Interviewer: What surface of the target does this antibody Fv cover?

Designer: The target is the copper chaperone CopZ from Amedibacterium intestinale. The binder lies across two helices and an adjoining loop, meeting basic side chains on one helix and a largely acidic stretch along the other. All structures and outcomes here are model predictions, untested by experiment.

Interviewer: The target sequence is: MKTIVYNVKGMMCGGCESRVTKAVLALSGANECHADHKEEKVEVIYDESLLDARKIQETIEDCGYDVM

The starting design is: VH: EVQLQQSGPELVRPGASMKISCKASGYTLTVLPLNWVKQSHGKNLEWIGLIYLIDGYTSYNQKFKGKATLTVDKSSSTAYMELLSLTSEDSAVYYCARLPRSRVGTSSKDYWGQGTTLTVSS VL: QAVVTQESALTTSPGETVTLTCRSSTGAITTSDRVNWVQEKPDHLFTGLIGGISNRFPGVPARFSGSLIGDKAALTITGAQTEDEAIYFCALRKQLRNVFGGGTKLTVL

Modelled complex:
Amino acid sequence: MKTIVYNVKGMMCGGCESRVTKAVLALSGANECHADHKEEKVEVIYDESLLDARKIQETIEDCGYDVM
Amino acid sequence: EVQLQQSGPELVRPGASMKISCKASGYTLTVLPLNWVKQSHGKNLEWIGLIYLIDGYTSYNQKFKGKATLTVDKSSSTAYMELLSLTSEDSAVYYCARLPRSRVGTSSKDYWGQGTTLTVSS
Amino acid sequence: QAVVTQESALTTSPGETVTLTCRSSTGAITTSDRVNWVQEKPDHLFTGLIGGISNRFPGVPARFSGSLIGDKAALTITGAQTEDEAIYFCALRKQLRNVFGGGTKLTVL
Repeated sequence: MKTIVYNVKGMMCGGCESRVTKAVLALSGANECHADHKEEKVEVIYDESLLDARKIQETIEDCGYDVM
Repeated sequence: EVQLQQSGPELVRPGASMKISCKASGYTLTVLPLNWVKQSHGKNLEWIGLIYLIDGYTSYNQKFKGKATLTVDKSSSTAYMELLSLTSEDSAVYYCARLPRSRVGTSSKDYWGQGTTLTVSS
Repeated sequence: QAVVTQESALTTSPGETVTLTCRSSTGAITTSDRVNWVQEKPDHLFTGLIGGISNRFPGVPARFSGSLIGDKAALTITGAQTEDEAIYFCALRKQLRNVFGGGTKLTVL
């Protein structure tokens, strides 16, 4: 298990947090996801044998938000 | 296994409205935004807008505000686009699509519905 | 609103290298932009080729490459084949918006 924190712009409210969280948790190997639009952060705990950080970033961006 | 299935072709009269459906299957598509695209004269593509199936949140191209309305039935994973006050300028093929937007992505590709041909009689 | 401009048509021959370009009315396209390339073949068959300016999608032939040339995005087909005859669209993707170019009809003779 690894923990990664993304700096994410474009989340404006709790609805954005929910969309990102659900999108990330749909990935096989994603264990936990905590999105905070006020801190502009997405924290993910994942199994690095199943999922890599590039795929997580891709998912956040495809959801409509900007990973810095 | 990711599929977007659209409703069939339509022939309608000017002034009518009509609704196109797009049923999404595949786990990832229900949580990511679904886009709508117009193709005119077999060539020009215009982005109409997007909708998130999970909560119904929408974003529109300003050009299509007042023309198109995007909705979702979450229980059936089906998105709808309603087109209002049809004219011959609305005759086109309409697509729902998942359009990748990541700068780093090579694992997620475009998924397009088969298209719905709309003919508005002149 | 941004207008994305492409060549309306190009003609090439099998084995030749051809470059299609994509320009934004709002300024230079840079590495911070999201530019995708999509191929349309008959019967409304759309295939994504390139994402994020230069990232080739899985299964796309290596003869397709994406790049920046000056202030434009470019799709290069190195060693064009007859099956590459199609319409090619670029799409500039910013925030939630998608802006398509007018499409380039590529003829391979």

Numbering runs sequentially along each chain. H: and L: mark the binder's heavy and light chains, target residues have no prefix, and the parent is the best design so far.

The first trial puts isoleucine in place of H:Leu32, which rests against Asp62 and Cys63 from CDR-H1. Does that make a weaker binder?

Designer: Not weaker, just about equivalent in the prediction, so the parent stays. Isoleucine keeps Asp62 but loses Cys63, while H:Tyr52 and L:Arg34 gain hydrogen bonds to the target's backbone. Gains and losses probably cancel.

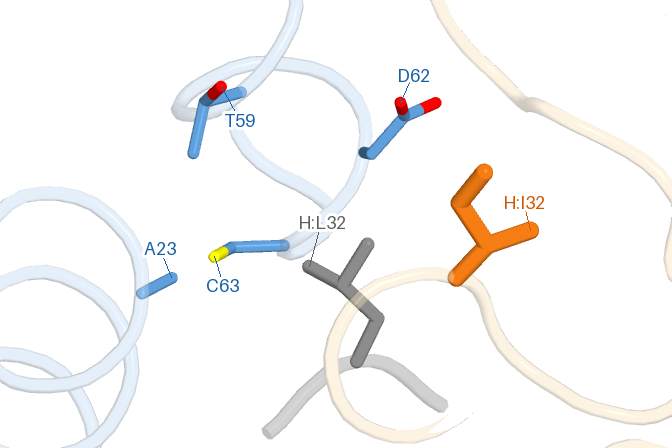
Isoleucine in place of H:Leu32 near Asp62 and Cys63, with the old side chain gray, the new one orange and target residues blue. In every panel, a dashed line is a polar contact in that particular model; the text follows the consensus of the predictions, so the two can differ.

Interviewer: In CDR-H3, H:Ser102 lies against Glu58 and Glu61, hydrogen-bonds to Glu61, and bonds to Asp62 through its backbone. Rate aspartate in its place.

Designer: Most likely very harmful to predicted binding. No reliable bound arrangement emerges. A carboxylate among these acidic residues would presumably be repelled.

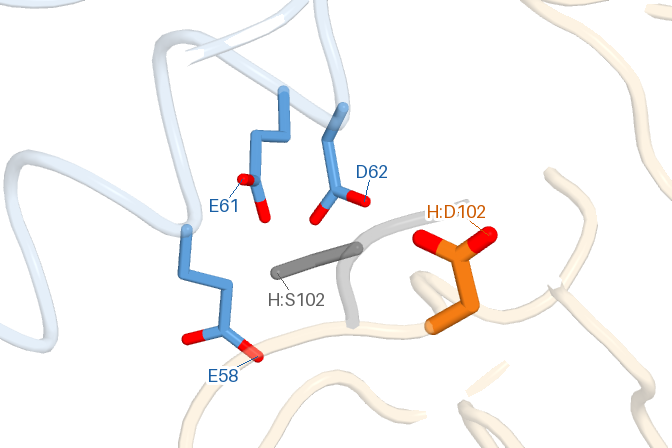
Aspartate in place of H:Ser102, laid onto the parent's pose beside Glu58, Glu61 and Asp62.

Interviewer: Back to H:Leu32, against Asp62 and Cys63. Is phenylalanine in its place an upgrade?

Designer: Yes, a predicted upgrade, and it becomes the parent. The ring keeps both neighbours and reaches Thr59, while H:Ser108 gains a hydrogen bond to Glu58. A larger nonpolar group seems to fill this space better.

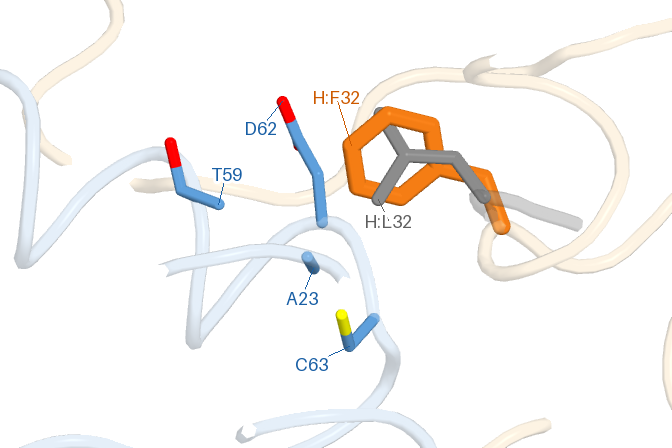
Phenylalanine in place of H:Leu32, with Ala23, Thr59, Asp62 and Cys63.

Interviewer: With lysine in place of that H:Phe32, which touches Thr59, Asp62 and Cys63, is binding less or more avid?

Designer: Far less avid, by prediction, and the complex cannot be placed with confidence. Asp62 might look like a partner for lysine, but the site apparently needs nonpolar packing, and partly burying a charge is costly.

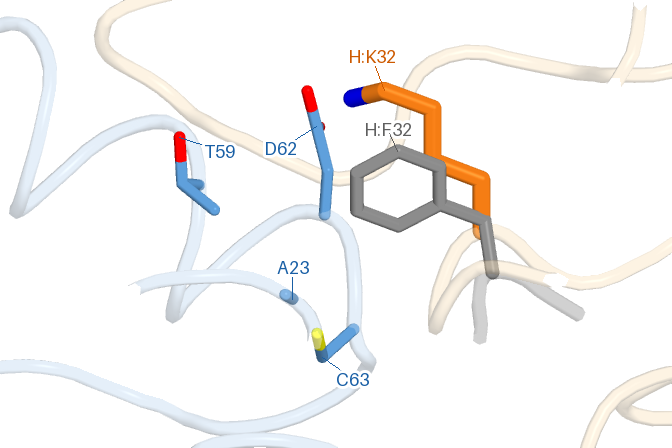
Lysine in place of H:Phe32, laid onto the parent's pose near Thr59, Asp62 and Cys63.

Interviewer: H:Pro100, in CDR-H3, only grazes Asp62. Does serine in its place weaken binding?

Designer: It is predicted to strengthen it, in fact, and is carried forward. Serine also just grazes Asp62, so its own contacts don't explain the gain. H:Ser102 switches from Glu61 to a hydrogen bond with Glu58, and H:Phe32 reaches Ala23. Removing proline's backbone constraint may let the loop settle differently.

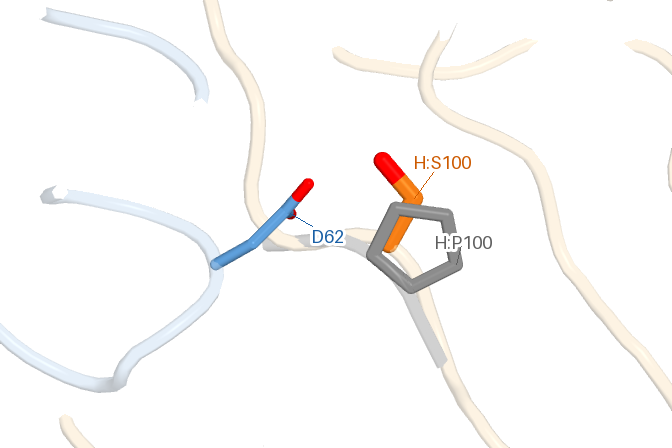
Serine in place of H:Pro100, near Asp62.

Interviewer: H:Tyr52, in CDR-H2, leans on Arg19 and hydrogen-bonds to the backbone of Cys63. How would you rate arginine in its place?

Designer: Severely harmful, the predictions suggest, with no trustworthy binding geometry. The change removes an aromatic ring that suits Arg19 and probably sets positive charge against positive charge.

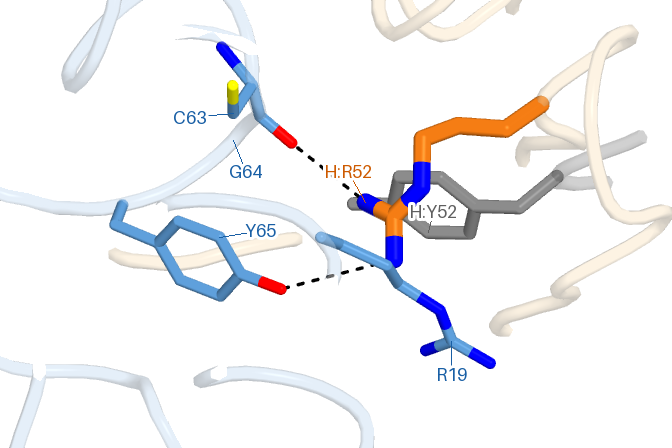
Arginine in place of H:Tyr52, with Arg19, Cys63, Gly64 and Tyr65.

Interviewer: H:Ser102 now touches and hydrogen-bonds to Glu58, with its backbone still bonded to Asp62. Is histidine in its place an upgrade?

Designer: No, a large predicted downgrade. Histidine hydrogen-bonds to Asp62 and the backbone of Glu58, but H:Phe32 loses Ala23 and Thr59, and H:Val31 loses Arg19. The bulkier ring may push the binder out of position. Taken with the aspartate result, this suggests a site for something small and uncharged.

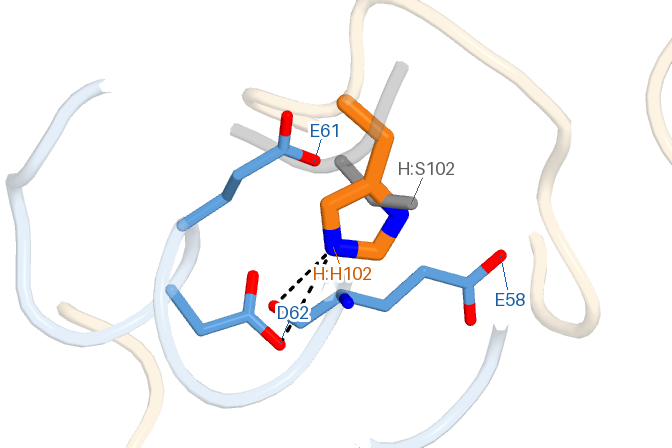
Histidine in place of H:Ser102, among Glu58, Glu61 and Asp62.

Interviewer: Next come glutamine in place of L:Arg93 and threonine in place of L:Asn98, both in CDR-L3. Neither original residue touches the target consistently. Less or more avid?

Designer: More avid, as modelled, and both changes join the parent. The new residues make no lasting target contact either, and H:Val31 and H:Phe32 actually lose some packing. The contacts don't account for this result, and neither change can be credited alone.

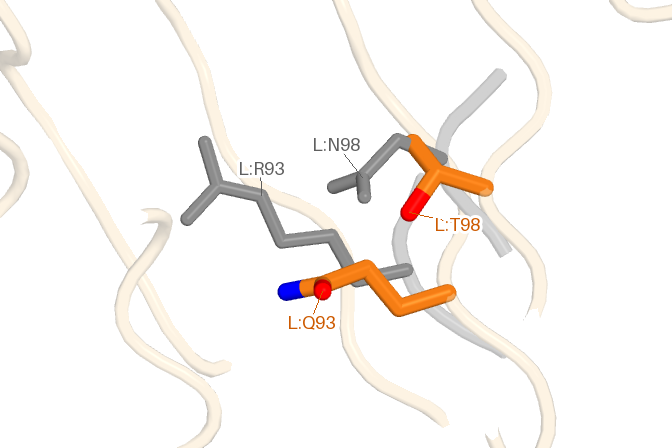
Glutamine in place of L:Arg93 and threonine in place of L:Asn98, with no target residue close enough to draw.

Interviewer: H:Ser108, in CDR-H3, sits against Glu58, bonds to it through its backbone, and hydrogen-bonds to Asp62. Does proline in its place make a weaker binder?

Designer: Yes, a weaker one in the prediction. Proline only brushes those residues, and H:Ser102 loses its bond to Glu58. Lacking both a hydroxyl and a backbone NH, proline has no hydrogen to donate to the acids, which likely explains the loss.

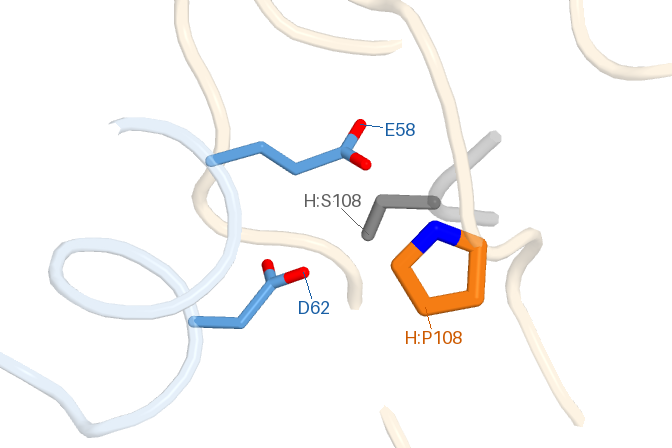
Proline in place of H:Ser108, beside Glu58 and Asp62.

Interviewer: In CDR-H3, H:Arg101 forms a salt bridge with Asp66, packs against Glu61 and Gly64 while bonding to their backbones, and bonds to Asp62 through its own backbone. In CDR-L1, L:Arg34 pairs with Glu61 and Asp66 and bonds to the backbone of Tyr65. Rate phenylalanine in place of H:Arg101 together with histidine in place of L:Arg34.

Designer: Harmful to computed binding, most likely. Phenylalanine scarcely reaches Asp62, and histidine makes only a hydrogen bond to Asp66. Losing the salt bridges to this acidic patch is a plausible cause, though I can't divide the blame between the changes.

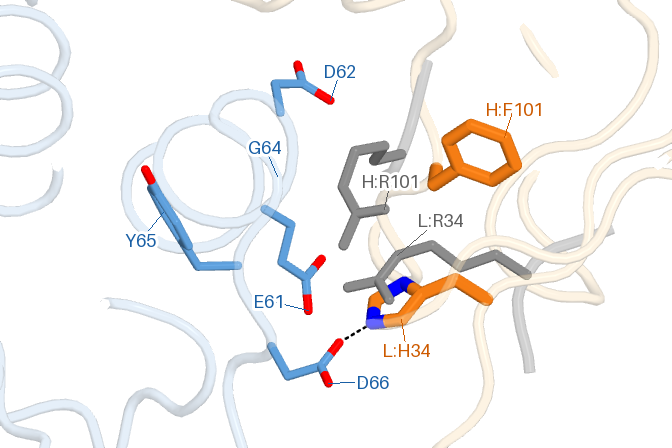
Phenylalanine in place of H:Arg101 and histidine in place of L:Arg34, near Glu61, Asp62 and Asp66.

Interviewer: Now take glutamine in place of that same H:Arg101, along with leucine in place of H:Phe32, which currently rests on Asp62 and Cys63. Is the pair an upgrade?

Designer: No, a steep downgrade in the model. Glutamine keeps only the backbone bond to Asp62. Leucine and neighbouring H:Pro33 both lose Cys63, and L:Arg34 loses its salt bridge to Glu61. Leucine was less favorable than phenylalanine earlier, so both changes may contribute.

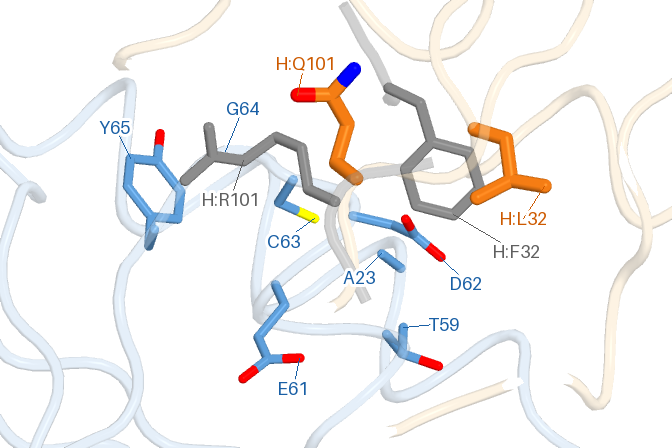
Glutamine in place of H:Arg101 and leucine in place of H:Phe32, with Glu61, Asp62, Cys63 and Gly64.

Interviewer: H:Arg103, in CDR-H3, holds Glu61 by a salt bridge and a backbone hydrogen bond, and also bonds to the backbone of Val67. With leucine in its place, is binding less or more avid?

Designer: About equally avid, by prediction, so the parent stands. Only the backbone bond to Glu61 survives, while H:Ser100 picks up Asp62 and H:Ser102 returns to Glu61. Those bonds may compensate, or the salt bridge may simply contribute little.

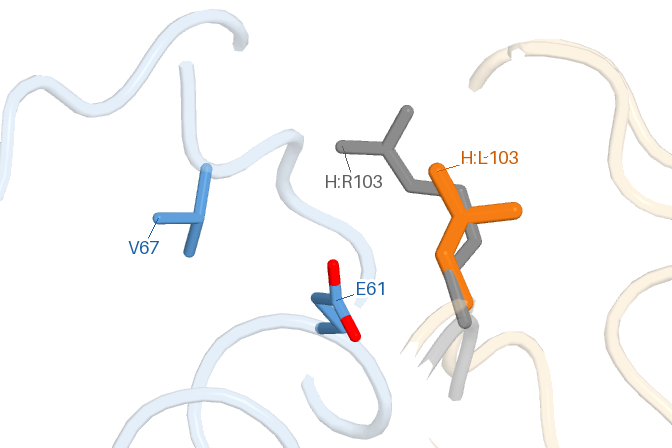
Leucine in place of H:Arg103, with Glu61 and Val67.

Interviewer: H:Tyr52 now lies against both Arg19 and Cys63, still bonding to the Cys63 backbone. Does lysine in its place weaken binding?

Designer: Yes, greatly, according to the prediction, and no dependable complex emerges. As with arginine, the likely trouble is trading a well-packed ring for a positive charge beside Arg19.

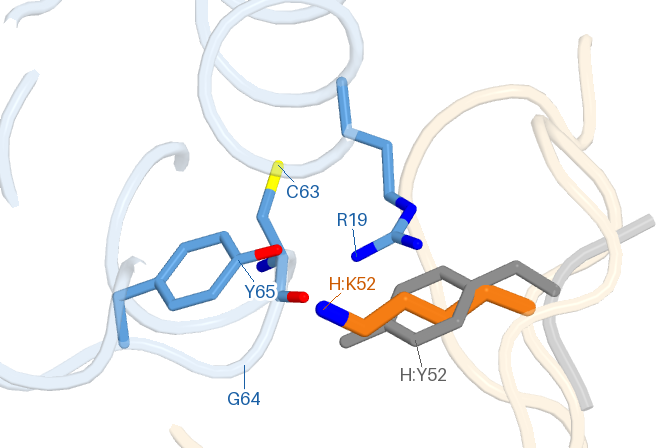
Lysine in place of H:Tyr52, laid onto the parent's pose near Arg19 and Cys63.

Interviewer: H:Thr106, in CDR-H3, touches Arg54 and hydrogen-bonds to Glu58 through both side chain and backbone. Rate glutamate in its place.

Designer: Most likely neutral for predicted binding, and it isn't kept. Glutamate forms a salt bridge with Arg54, packs against Lys55 and Glu58, and retains the backbone bond. But it gives up the side-chain bond to Glu58 and approaches the target's Asp52, which may offset the attraction.

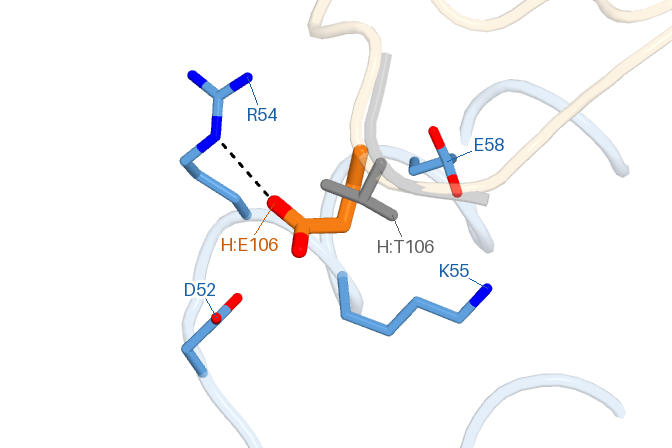
Glutamate in place of H:Thr106, among Asp52, Arg54, Lys55 and Glu58.

Interviewer: H:Tyr57 rests on Arg19 from CDR-H2, and H:Arg103 still engages Glu61 and Val67. Is phenylalanine in place of H:Tyr57, with lysine in place of H:Arg103, an upgrade?

Designer: No, more of a predicted sidegrade, so the parent is unchanged. Phenylalanine still rests on Arg19, and lysine keeps only the backbone bond to Glu61. That fits the idea that the ring at H:57 and the backbone at H:103 do the useful work.

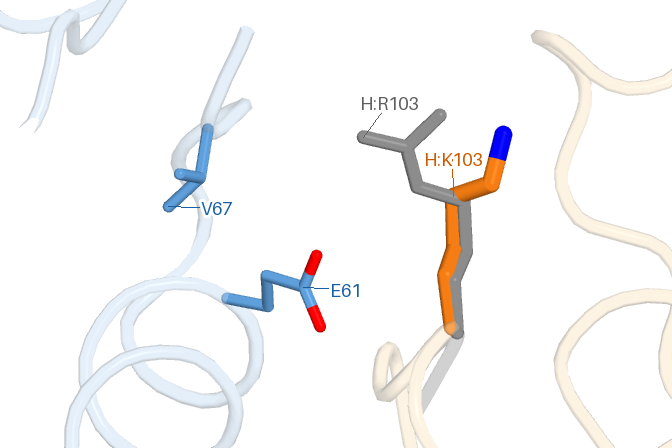
Lysine in place of H:Arg103, with Glu61 and Val67.

Interviewer: Which design is best overall?

Designer: The one carrying H:Phe32, H:Ser100, L:Gln93 and L:Thr98. It is predicted to bind far better than the start, with a confidently modelled interface.

Its sequence is: VH: EVQLQQSGPELVRPGASMKISCKASGYTLTVFPLNWVKQSHGKNLEWIGLIYLIDGYTSYNQKFKGKATLTVDKSSSTAYMELLSLTSEDSAVYYCARLSRSRVGTSSKDYWGQGTTLTVSS VL: QAVVTQESALTTSPGETVTLTCRSSTGAITTSDRVNWVQEKPDHLFTGLIGGISNRFPGVPARFSGSLIGDKAALTITGAQTEDEAIYFCALQKQLRTVFGGGTKLTVL

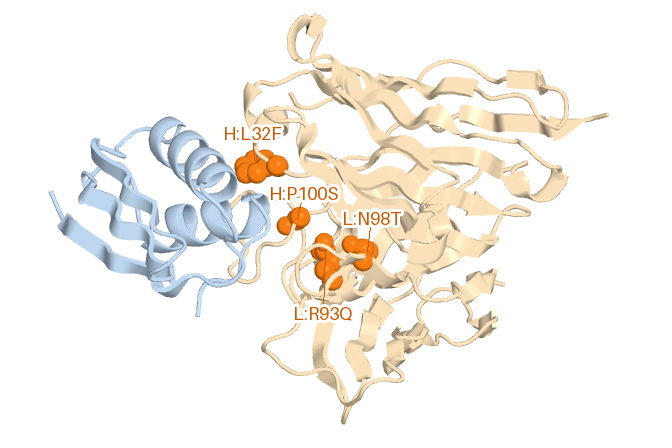
The whole final complex, with the target pale blue, the binder pale orange and side chains that differ from the start as orange spheres.

Interviewer: What does this target want from a binder?

Designer: The predictions favor aromatic packing around Cys63 and Arg19, from phenylalanine at H:32 and tyrosine at H:52. Along the acidic helix, they favor small hydrogen-bond donors at H:102 and H:108, within a CDR-H3 whose backbone grips Glu58, Glu61 and Asp62. Arginines at H:101 and L:34 appear to suit the patch around Glu61 and Asp66, though neither was changed alone.

Serine is preferred to proline at H:100, and the pair L:Gln93 and L:Thr98 helps for reasons the contacts don't reveal. H:57, H:103 and H:106 tolerate the changes tried. The predictions argue against lysine at H:32, positive charge at H:52, acid or bulk at H:102, and proline at H:108.